Nanobody design against programmed cell death protein 6

The nanobody covered a mostly helical surface of programmed cell death protein 6, where a patch rich in aromatic side chains lay beside a polar, charged helix, with loops around the rim. All structures and effects on binding described here were computed, not measured.

Target sequence: MAYHTGSPYRGQPQQQPAPDQVERRLSLLNNNDYLLSVGTWTPFNPVTVRSIISMFDRENKGGVNFNEFAGVWKYITDWQNIFRTYDRDNSGFIDKNELKQALTGFGYRLSDQFYNTLIEKFDRQRKGQVAFDDFIQCCIVLQRLTDVFRRYDTDQDGWIQVSYEQYLSMVFNVV

Starting nanobody: DVQLVESGGGLVQPGGSLRLSCAASESNFGPFRYAWYRQGPGEQRELVAVIDPVDSTEYADSVKGRFTISRDNAKNMVYLLMSNLRPEDTAVYYCNRGGLGPWGQGTQVTVSS

Modelled complex:
């Protein structure tokens, strides 16, 4: 009989992580070496955690199992690799110009003034910059809004004409 | 900066099958949604299928049950398996990241006797 401790064996039962355990583990990714060296620890944005858990929780069970969490981890580390290409000083934050470079590289074509709106909306720390977890939230929301908009922008000219009820349906797909 | 290259189009008979491929040239593939669009002669570009990072899919009514979108995050690939093709499926097919520009050259699919 194999022992139950100290083993990475597949045969050991593994408890499904609770949502706060997921948040704690993701917070490791929210804190780079510089932030840790100056004595900070910033918990991962709980709104973003819930959004990502909901995305990977295919059974609607209020959390993720071990395999689903591996997917969550990969998803966040993919975003982390992207974020680091724009966080030039490795500060753990990206400013307006870096955000503009990132979103332009993803394919967004937005006015300079709109980036002020994005910073105002997503910068929870109100530093005029966007932390990694808030950057992910910004990207998630933009992708959802764009997807909903493109369902109605059939000529792809960047304009839509929708009824009031269609507008409400679009909003409810995002919220 | 992402480059999406479509391939796999061709001439096929009605009722036939074809598999389109979309190759992404960048390492930042995994966390994005991808879609196939198509544009027939003189028509506007229309959405065909969408796939998200966790393989959740959506389809236009006109292709539901006949087309299957899939992705391979290890290879940075998106696929569209088209079955039971009809003449009205004739179009240039485009792969795209979430409906954003820029658009690639696309791949021509022609369904003809």
């Amino acid at each position: 009989m194999a022992y139950h401790t100290g083993s990475p064996y597949r045969g050991q039962p593994q408890q499904q992580p609770a949502p706060d355990q997921v948040e704690r583990r993701l917070s490791l990714l929210n804190n780079n070496d510089y932030l840790l060296s100056v004595g900070t620890w910033t918990p991962f944005n709980p709104v973003t955690v819930r959004s990502i858990i909901s995305m990977f929780d295919r059974e609607n069970k209020g959390g993720v199992n071990f395999n689903e969490f591996a997917g969550v981890w990969k998803y966040i580390t993919d975003w982390q690799n992207i974020f680091r290409t724009y966080d030039r000083d490795n500060s753990g934050f990206i400013d307006k110009n870096e955000l503009k470079q990132a979103l332009t590289g993803f394919g967004y074509r937005l006015s300079d003034q709109f980036y002020n709106t994005l910073i105002e909306k997503f910068d929870r720390q109100r530093k005029g910059q966007v932390a990694f977890d808030d950057f992910i939230q910004c990207c998630i929301v933009l992708q959802r809004l764009t997807d909903v908009f493109r369902r109605y922008d059939t000529d792809q000219d960047g304009w839509i004409q929708v009824s009031y009820e269609q507008y409400l349906s679009m909003v409810f797909n995002v919220v | 900066d992402v480059q999406l290259v479509e391939s796999g189009g061709g001439l096929v008979q009605p009722g036939g099958s074809l598999r389109l491929s979309c190759a992404a040239s960048e390492s930042n593939f995994g966390p994005f949604r991808y879609a196939w669009y198509r544009q027939g002669p003189g028509e506007q570009r229309e959405l065909v299928a969408v796939i998200d990072p966790v393989d959740s899919t959506e389809y236009a009514d006109s292709v539901k049950g006949r087309f299957t979108i899939s992705r391979d995050n290890a290879k940075n690939m998106v696929y569209l398996l088209m079955s039971n093709l009809r003449p009205e499926d004739t179009a240039v097919y485009y792969c795209n990241r979430g409906g954003l520009g820029p658009w690639g050259q696309g791949t021509q699919v022609t369904v003809s006797s």

Residues were numbered sequentially along each chain, not by an antibody scheme. Each step was compared with the parent sequence, meaning the best design up to that point.

The first step, R33S, changed a CDR1 arginine that formed a salt bridge with target Asp147 and a backbone hydrogen bond to Gln143, while lying near the target's positive Arg151. The variant ranked higher and became the parent sequence. Serine only grazed Gln143 and Asp147, so relief from charge repulsion or crowding may have outweighed the lost bonds.

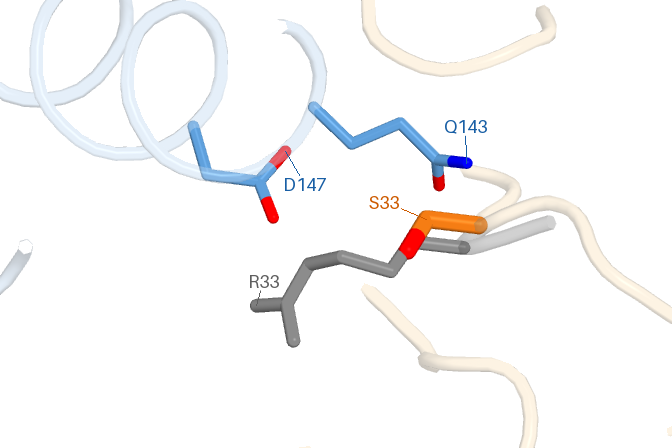
R33S beside target Gln143 and Asp147, with the old side chain gray, the new one orange and target residues blue. Throughout, dashed lines are the polar contacts of just the one model drawn; the text follows the consensus of the predictions, so the two can differ.

P31W replaced the CDR1 proline that rested against target Tyr75, Asp78 and Trp79. It ranked far lower and was dropped. The variant could not be placed reliably on the target. Tryptophan was probably too large for the site, and the loop may also have needed proline's rigidity.

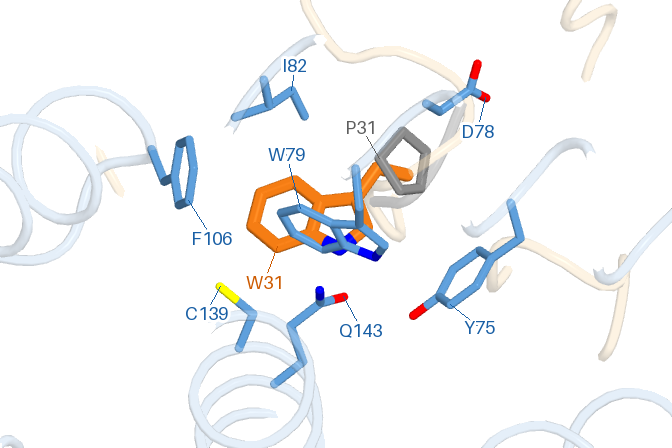
P31W laid onto the parent's pose, among target Tyr75, Asp78, Trp79 and Ile82.

N28F changed a CDR1 asparagine that touched target Ile82. The ranking hardly moved, and the parent sequence stayed. The ring kept Ile82 and reached target Thr85, but the added contact brought no evident benefit.

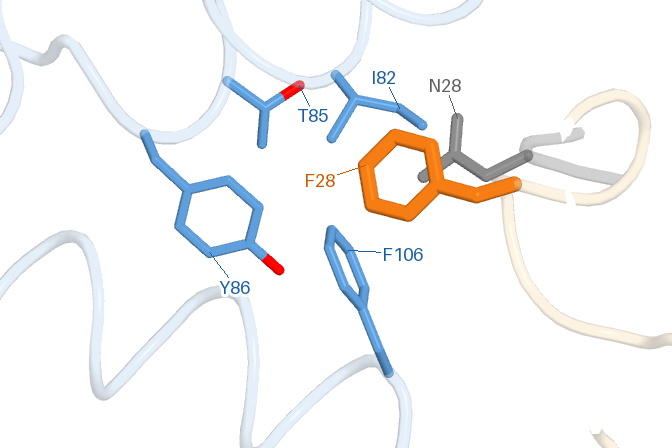
N28F near target Ile82, Thr85, Tyr86 and Phe106.

In CDR2, S56D changed a serine that only brushed target Arg58. The variant ranked about level and was not kept. Aspartate made a salt bridge with Arg58, perhaps worth little more than the cost of drawing both charges away from water.

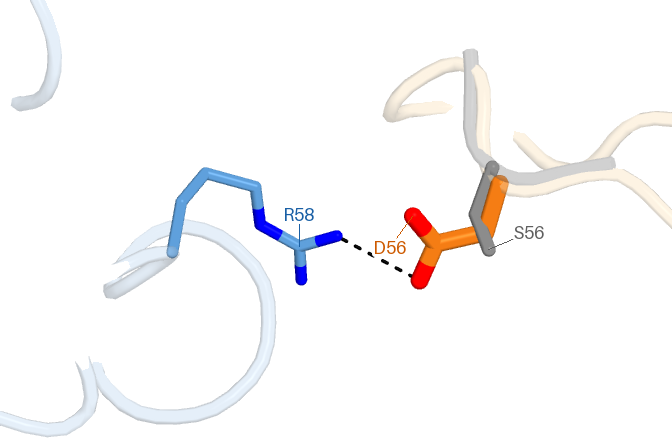
S56D next to target Arg58.

P31F and L100W came together, replacing the proline against target Tyr75, Asp78 and Trp79 and a CDR3 leucine against target Gly107 and Tyr108. The pair ranked much lower and was discarded. Phenylalanine traded Tyr75 for target Ile82, and tryptophan lay on target Thr146 and Phe149 instead. Binder Phe32 and Pro53 lost target Trp79 and Tyr75, respectively, suggesting a disturbed fit on the aromatic patch, though either change could have been responsible.

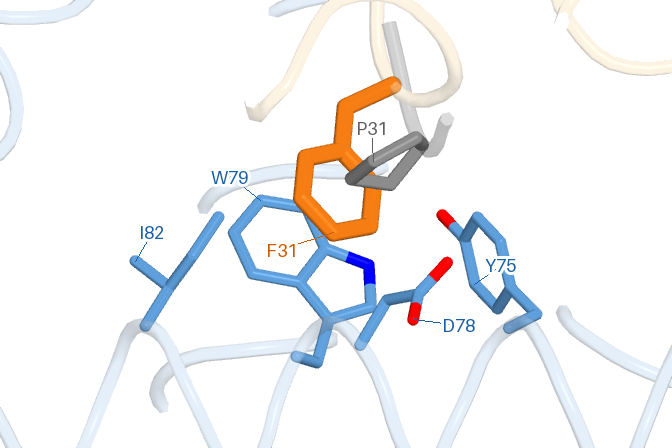
P31F with target Tyr75, Asp78, Trp79 and Ile82.

The next step combined V54W and R97Y. The CDR2 valine sat on target Met55 and Phe56, its backbone hydrogen-bonded to Arg58, while the CDR3 arginine skimmed target Gly105 and Phe106. Ranking far lower, the variant was set aside. Tryptophan kept the valine's contacts, and tyrosine lay against Phe106 and hydrogen-bonded to its backbone, so the contacts did not explain the fall.

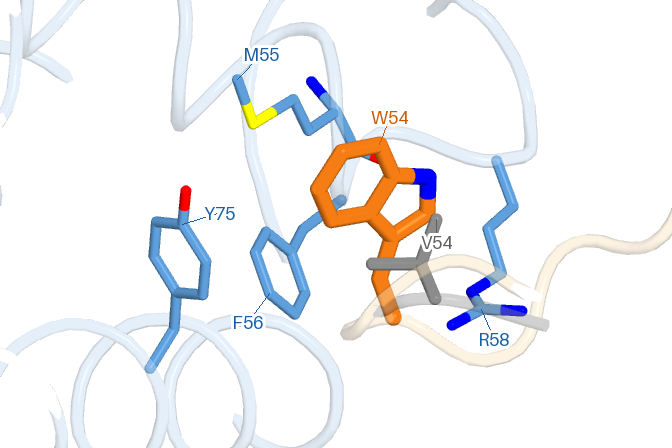
V54W beside target Met55, Phe56, Arg58 and Tyr75.

F32I removed a CDR1 ring nestled against target Trp79, Ile82 and Phe106. It ranked on a par with the parent sequence, which was retained. Isoleucine still reached Trp79 and Phe106, while contacts elsewhere were both gained and lost. A branched hydrophobic side chain apparently served about as well as an aromatic one.

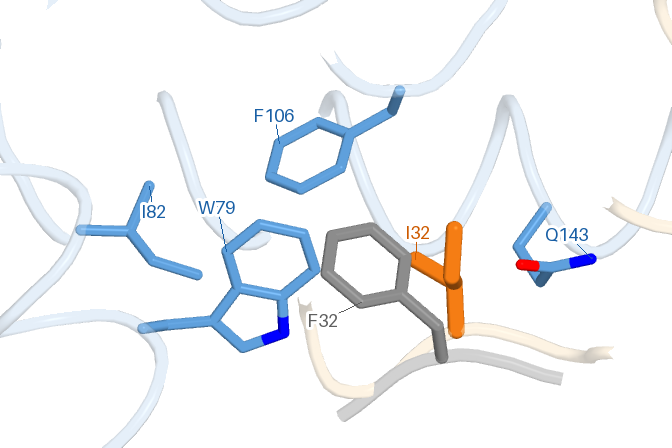
F32I among target Trp79, Ile82, Phe106 and Gln143.

N28I and V54G altered the asparagine on target Ile82 and the valine on target Met55 and Phe56. The rank was essentially unchanged, and neither was carried forward. Isoleucine held Ile82, while glycine kept only the backbone hydrogen bond to target Arg58. New framework contacts, from binder Gln44 to target Thr154 and binder Leu47 to target Arg151, may have offset the lost packing.

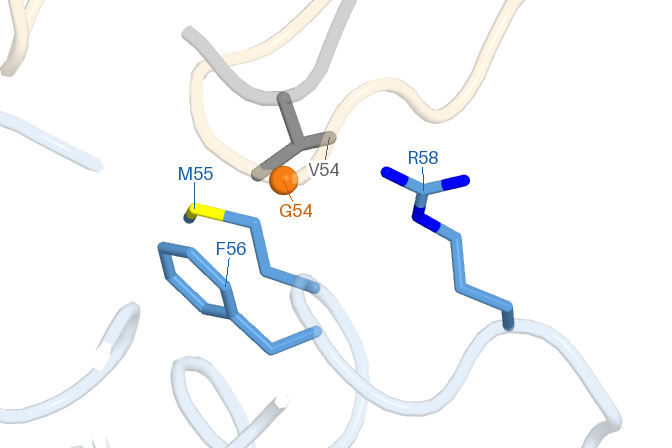
V54G with target Met55, Phe56 and Arg58.

P31H and L100Y returned to the proline by target Tyr75, Asp78 and Trp79 and the leucine by target Gly107 and Tyr108. This design ranked lower and was dropped. Histidine kept the proline's neighbors and added hydrogen bonds, while tyrosine moved to target Phe149, Asp153 and Gln156. Binder Phe32 and Pro53 again lost target Trp79 and Tyr75, and the extra polar bonds seemingly could not make up for the displaced packing.

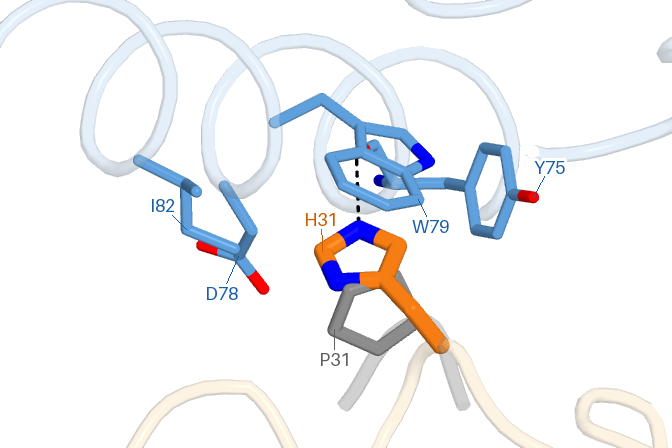
P31H against target Tyr75, Asp78, Trp79 and Ile82.

S56D, R97S and G101H changed residues in only glancing contact with the target: the serine at Arg58, the arginine at Gly105 and Phe106, and the CDR3 glycine at Gly107 and Arg109. Together they ranked lower, leaving the parent sequence in place. Aspartate again paired with target Arg58, but the new serine and histidine hardly met the target. Since S56D alone had been neutral, the cost probably came from the CDR3 changes, perhaps through loop shape.

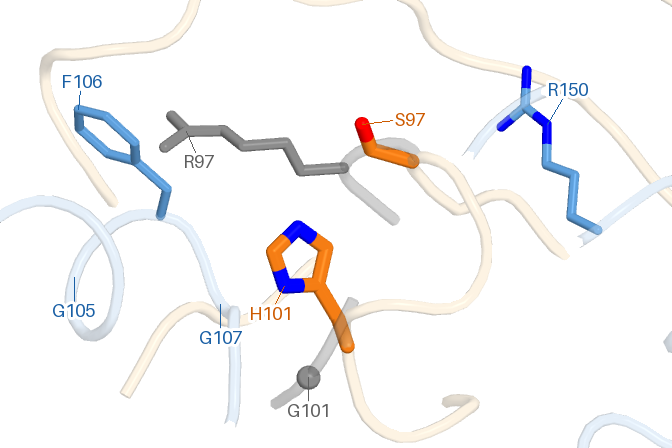
G101H and R97S near target Gly105, Phe106, Gly107 and Arg150.

D55N took the charge off a CDR2 aspartate that lightly touched target Arg58. It ranked about the same and was not adopted. Asparagine made no lasting contact with the target, suggesting that this charge contributed little.

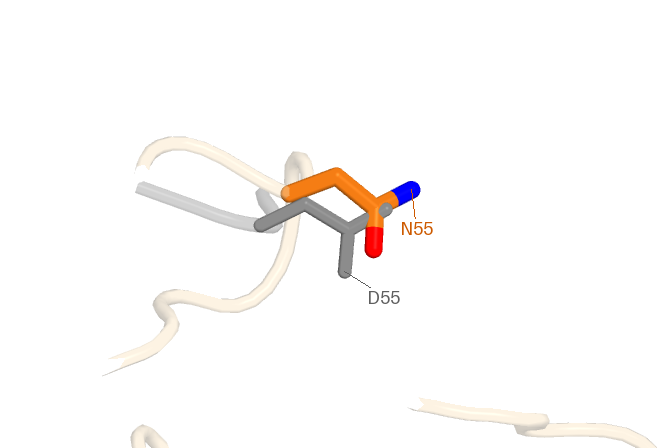
D55N, with no target residue close enough to be drawn.

N28F, S56E and G99F replaced the asparagine on target Ile82, the serine near target Arg58, and a CDR3 glycine with no stable contact. The combination ranked higher and became the parent sequence. Binder Phe28 touched target Ile82 and Thr85, and the glutamate formed a salt bridge with Arg58. Binder Phe99 spread across target residues including Tyr108, Thr146, Phe149 and Arg150 and made backbone hydrogen bonds with target Gly107 and Arg109, while binder Leu100 left Gly107 and Tyr108. Filling this space was a plausible source of the gain, although the step did not isolate it.

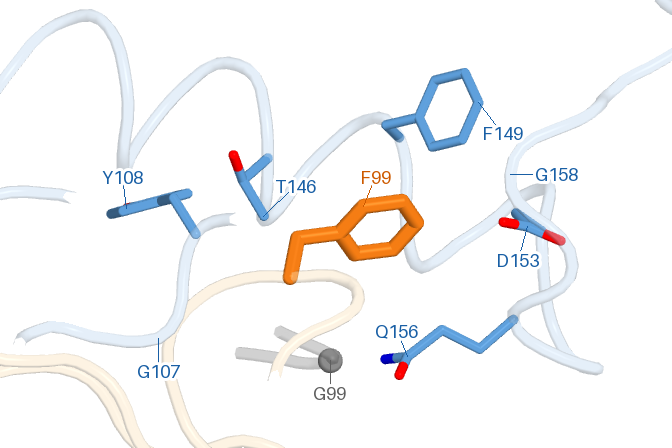
G99F with the old binder laid onto the new pose, near target Gly107, Tyr108, Thr146 and Phe149.

S33K and P102I followed. The serine now hydrogen-bonded to target Gln143 and Asp147, and the CDR3 proline just reached target Arg109. This variant ranked higher, and both changes were carried forward. The pose shifted, with lysine forming a salt bridge to Asp147, isoleucine resting on target Gly107, and binder Glu58 pairing with target Arg150. Lysine may have supplied the original arginine's charge pairing without its close approach to target Arg151, but the credit could not be divided between the changes.

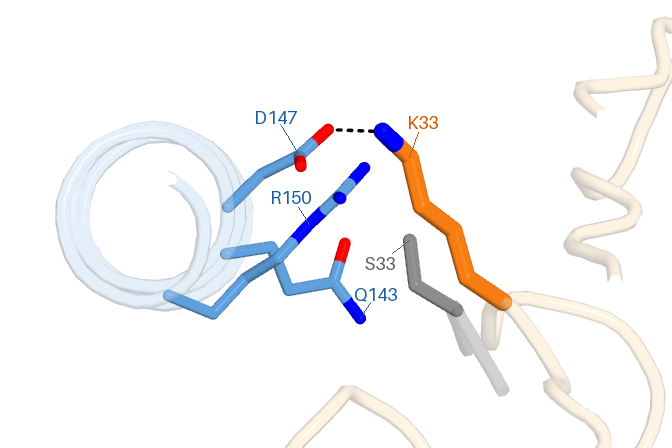
S33K beside target Gln143, Asp147 and Arg150.

F32K and L100I changed the phenylalanine on target Trp79 and Phe106 and the leucine, by now back on target Gly107 and Tyr108. The result ranked far lower and was discarded. No reliable pose emerged. Putting a charge into the aromatic patch was the likelier cause, though neither change was tested alone.

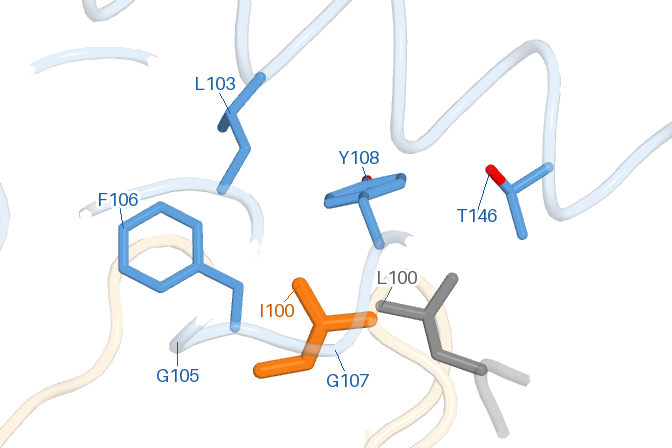
L100I laid onto the parent's pose, near target Phe106, Gly107, Tyr108 and Thr146.

P31S and V54D replaced the proline on target Tyr75, Asp78, Trp79 and Ile82 and the valine on target Met55, Phe56 and Arg58. They ranked much lower and were not kept. The nanobody took a different pose, in which both new residues had left those sites and scarcely met the target. Small polar side chains probably suited these largely hydrophobic surfaces poorly.

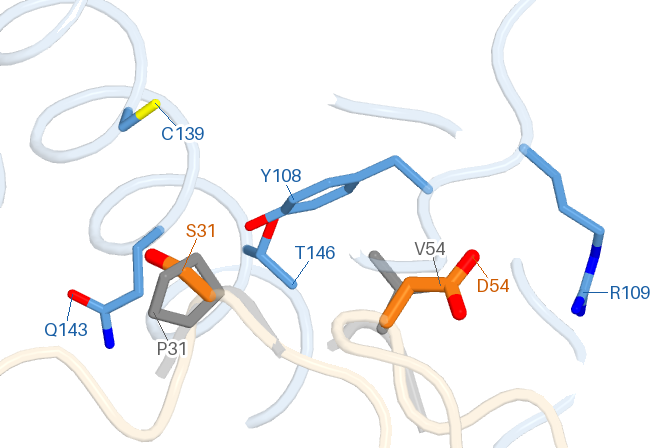
P31S and V54D with the old binder laid onto the new pose, near target Tyr108, Arg109, Gln143 and Thr146.

P31I, E56V and F99G changed the same proline, the glutamate paired with target Arg58, and the phenylalanine now lying on target Asp147 and Arg150. The parent sequence stayed, as this variant ranked far lower. Isoleucine still touched target Tyr75, Trp79 and Ile82, but valine lost Arg58, glycine only grazed the target, and binder Phe32 left Trp79. Several losses probably added up.

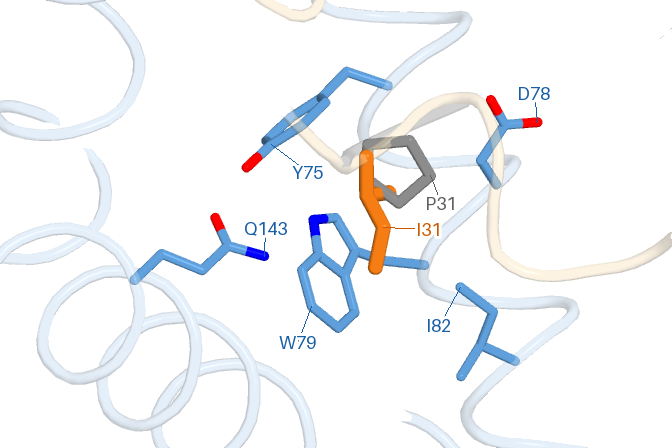
P31I among target Tyr75, Asp78, Trp79, Ile82 and Gln143.

F99G alone removed the ring from target Asp147 and Arg150. It ranked lower and was dropped. Glycine made just a backbone hydrogen bond to Arg150, and binder Pro31 and Gln44 lost their hydrogen bonds to target Gln143 and Thr154. The ring therefore appeared to contribute, perhaps by steadying the pose, while the preceding step's larger fall implied a further cost from P31I or E56V.

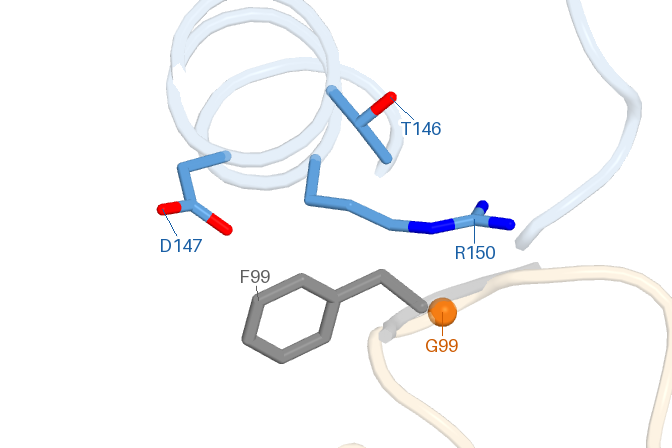
F99G next to target Thr146, Asp147 and Arg150.

The best design overall carried N28F, R33K, S56E, G99F and P102I. It ranked far higher than the starting nanobody, and its interface was predicted with confidence.

Final nanobody: DVQLVESGGGLVQPGGSLRLSCAASESFFGPFKYAWYRQGPGEQRELVAVIDPVDETEYADSVKGRFTISRDNAKNMVYLLMSNLRPEDTAVYYCNRGFLGIWGQGTQVTVSS

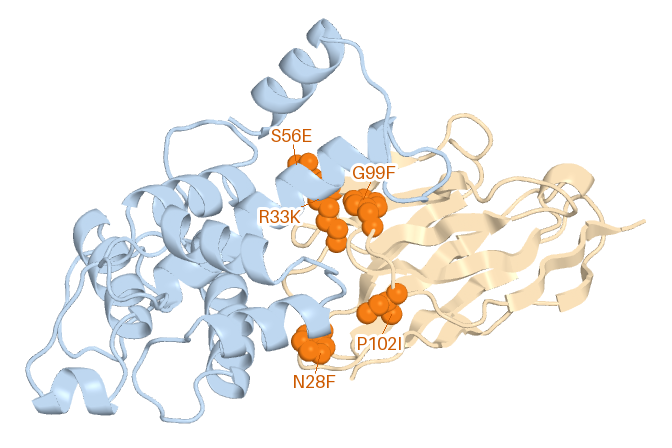
The final complex, with the target pale blue, the binder pale orange and the side chains that differ from the start as orange spheres.

The predictions favored a binder with compact, rigid Pro31 against target Tyr75 and Trp79, and a hydrophobic residue at position 32 against target Trp79 and Phe106. Along the charged helix, they favored binder Phe99 on target Asp147 and Arg150, in a design that paired binder Lys33 with Asp147 and binder Glu58 with target Arg150 and Arg151. Binder Val54, Arg97 and Leu100 were retained, while Phe28, Glu56 and Ile102 entered only in combinations, so their separate value remained uncertain. Every variant that replaced Pro31 ranked lower, as did combinations with a charge at binder position 32 or 54 or a large aromatic at 54 or 100. The predictions thus argued for avoiding those changes, and for preserving the fit on the aromatic patch over adding isolated contacts at the rim.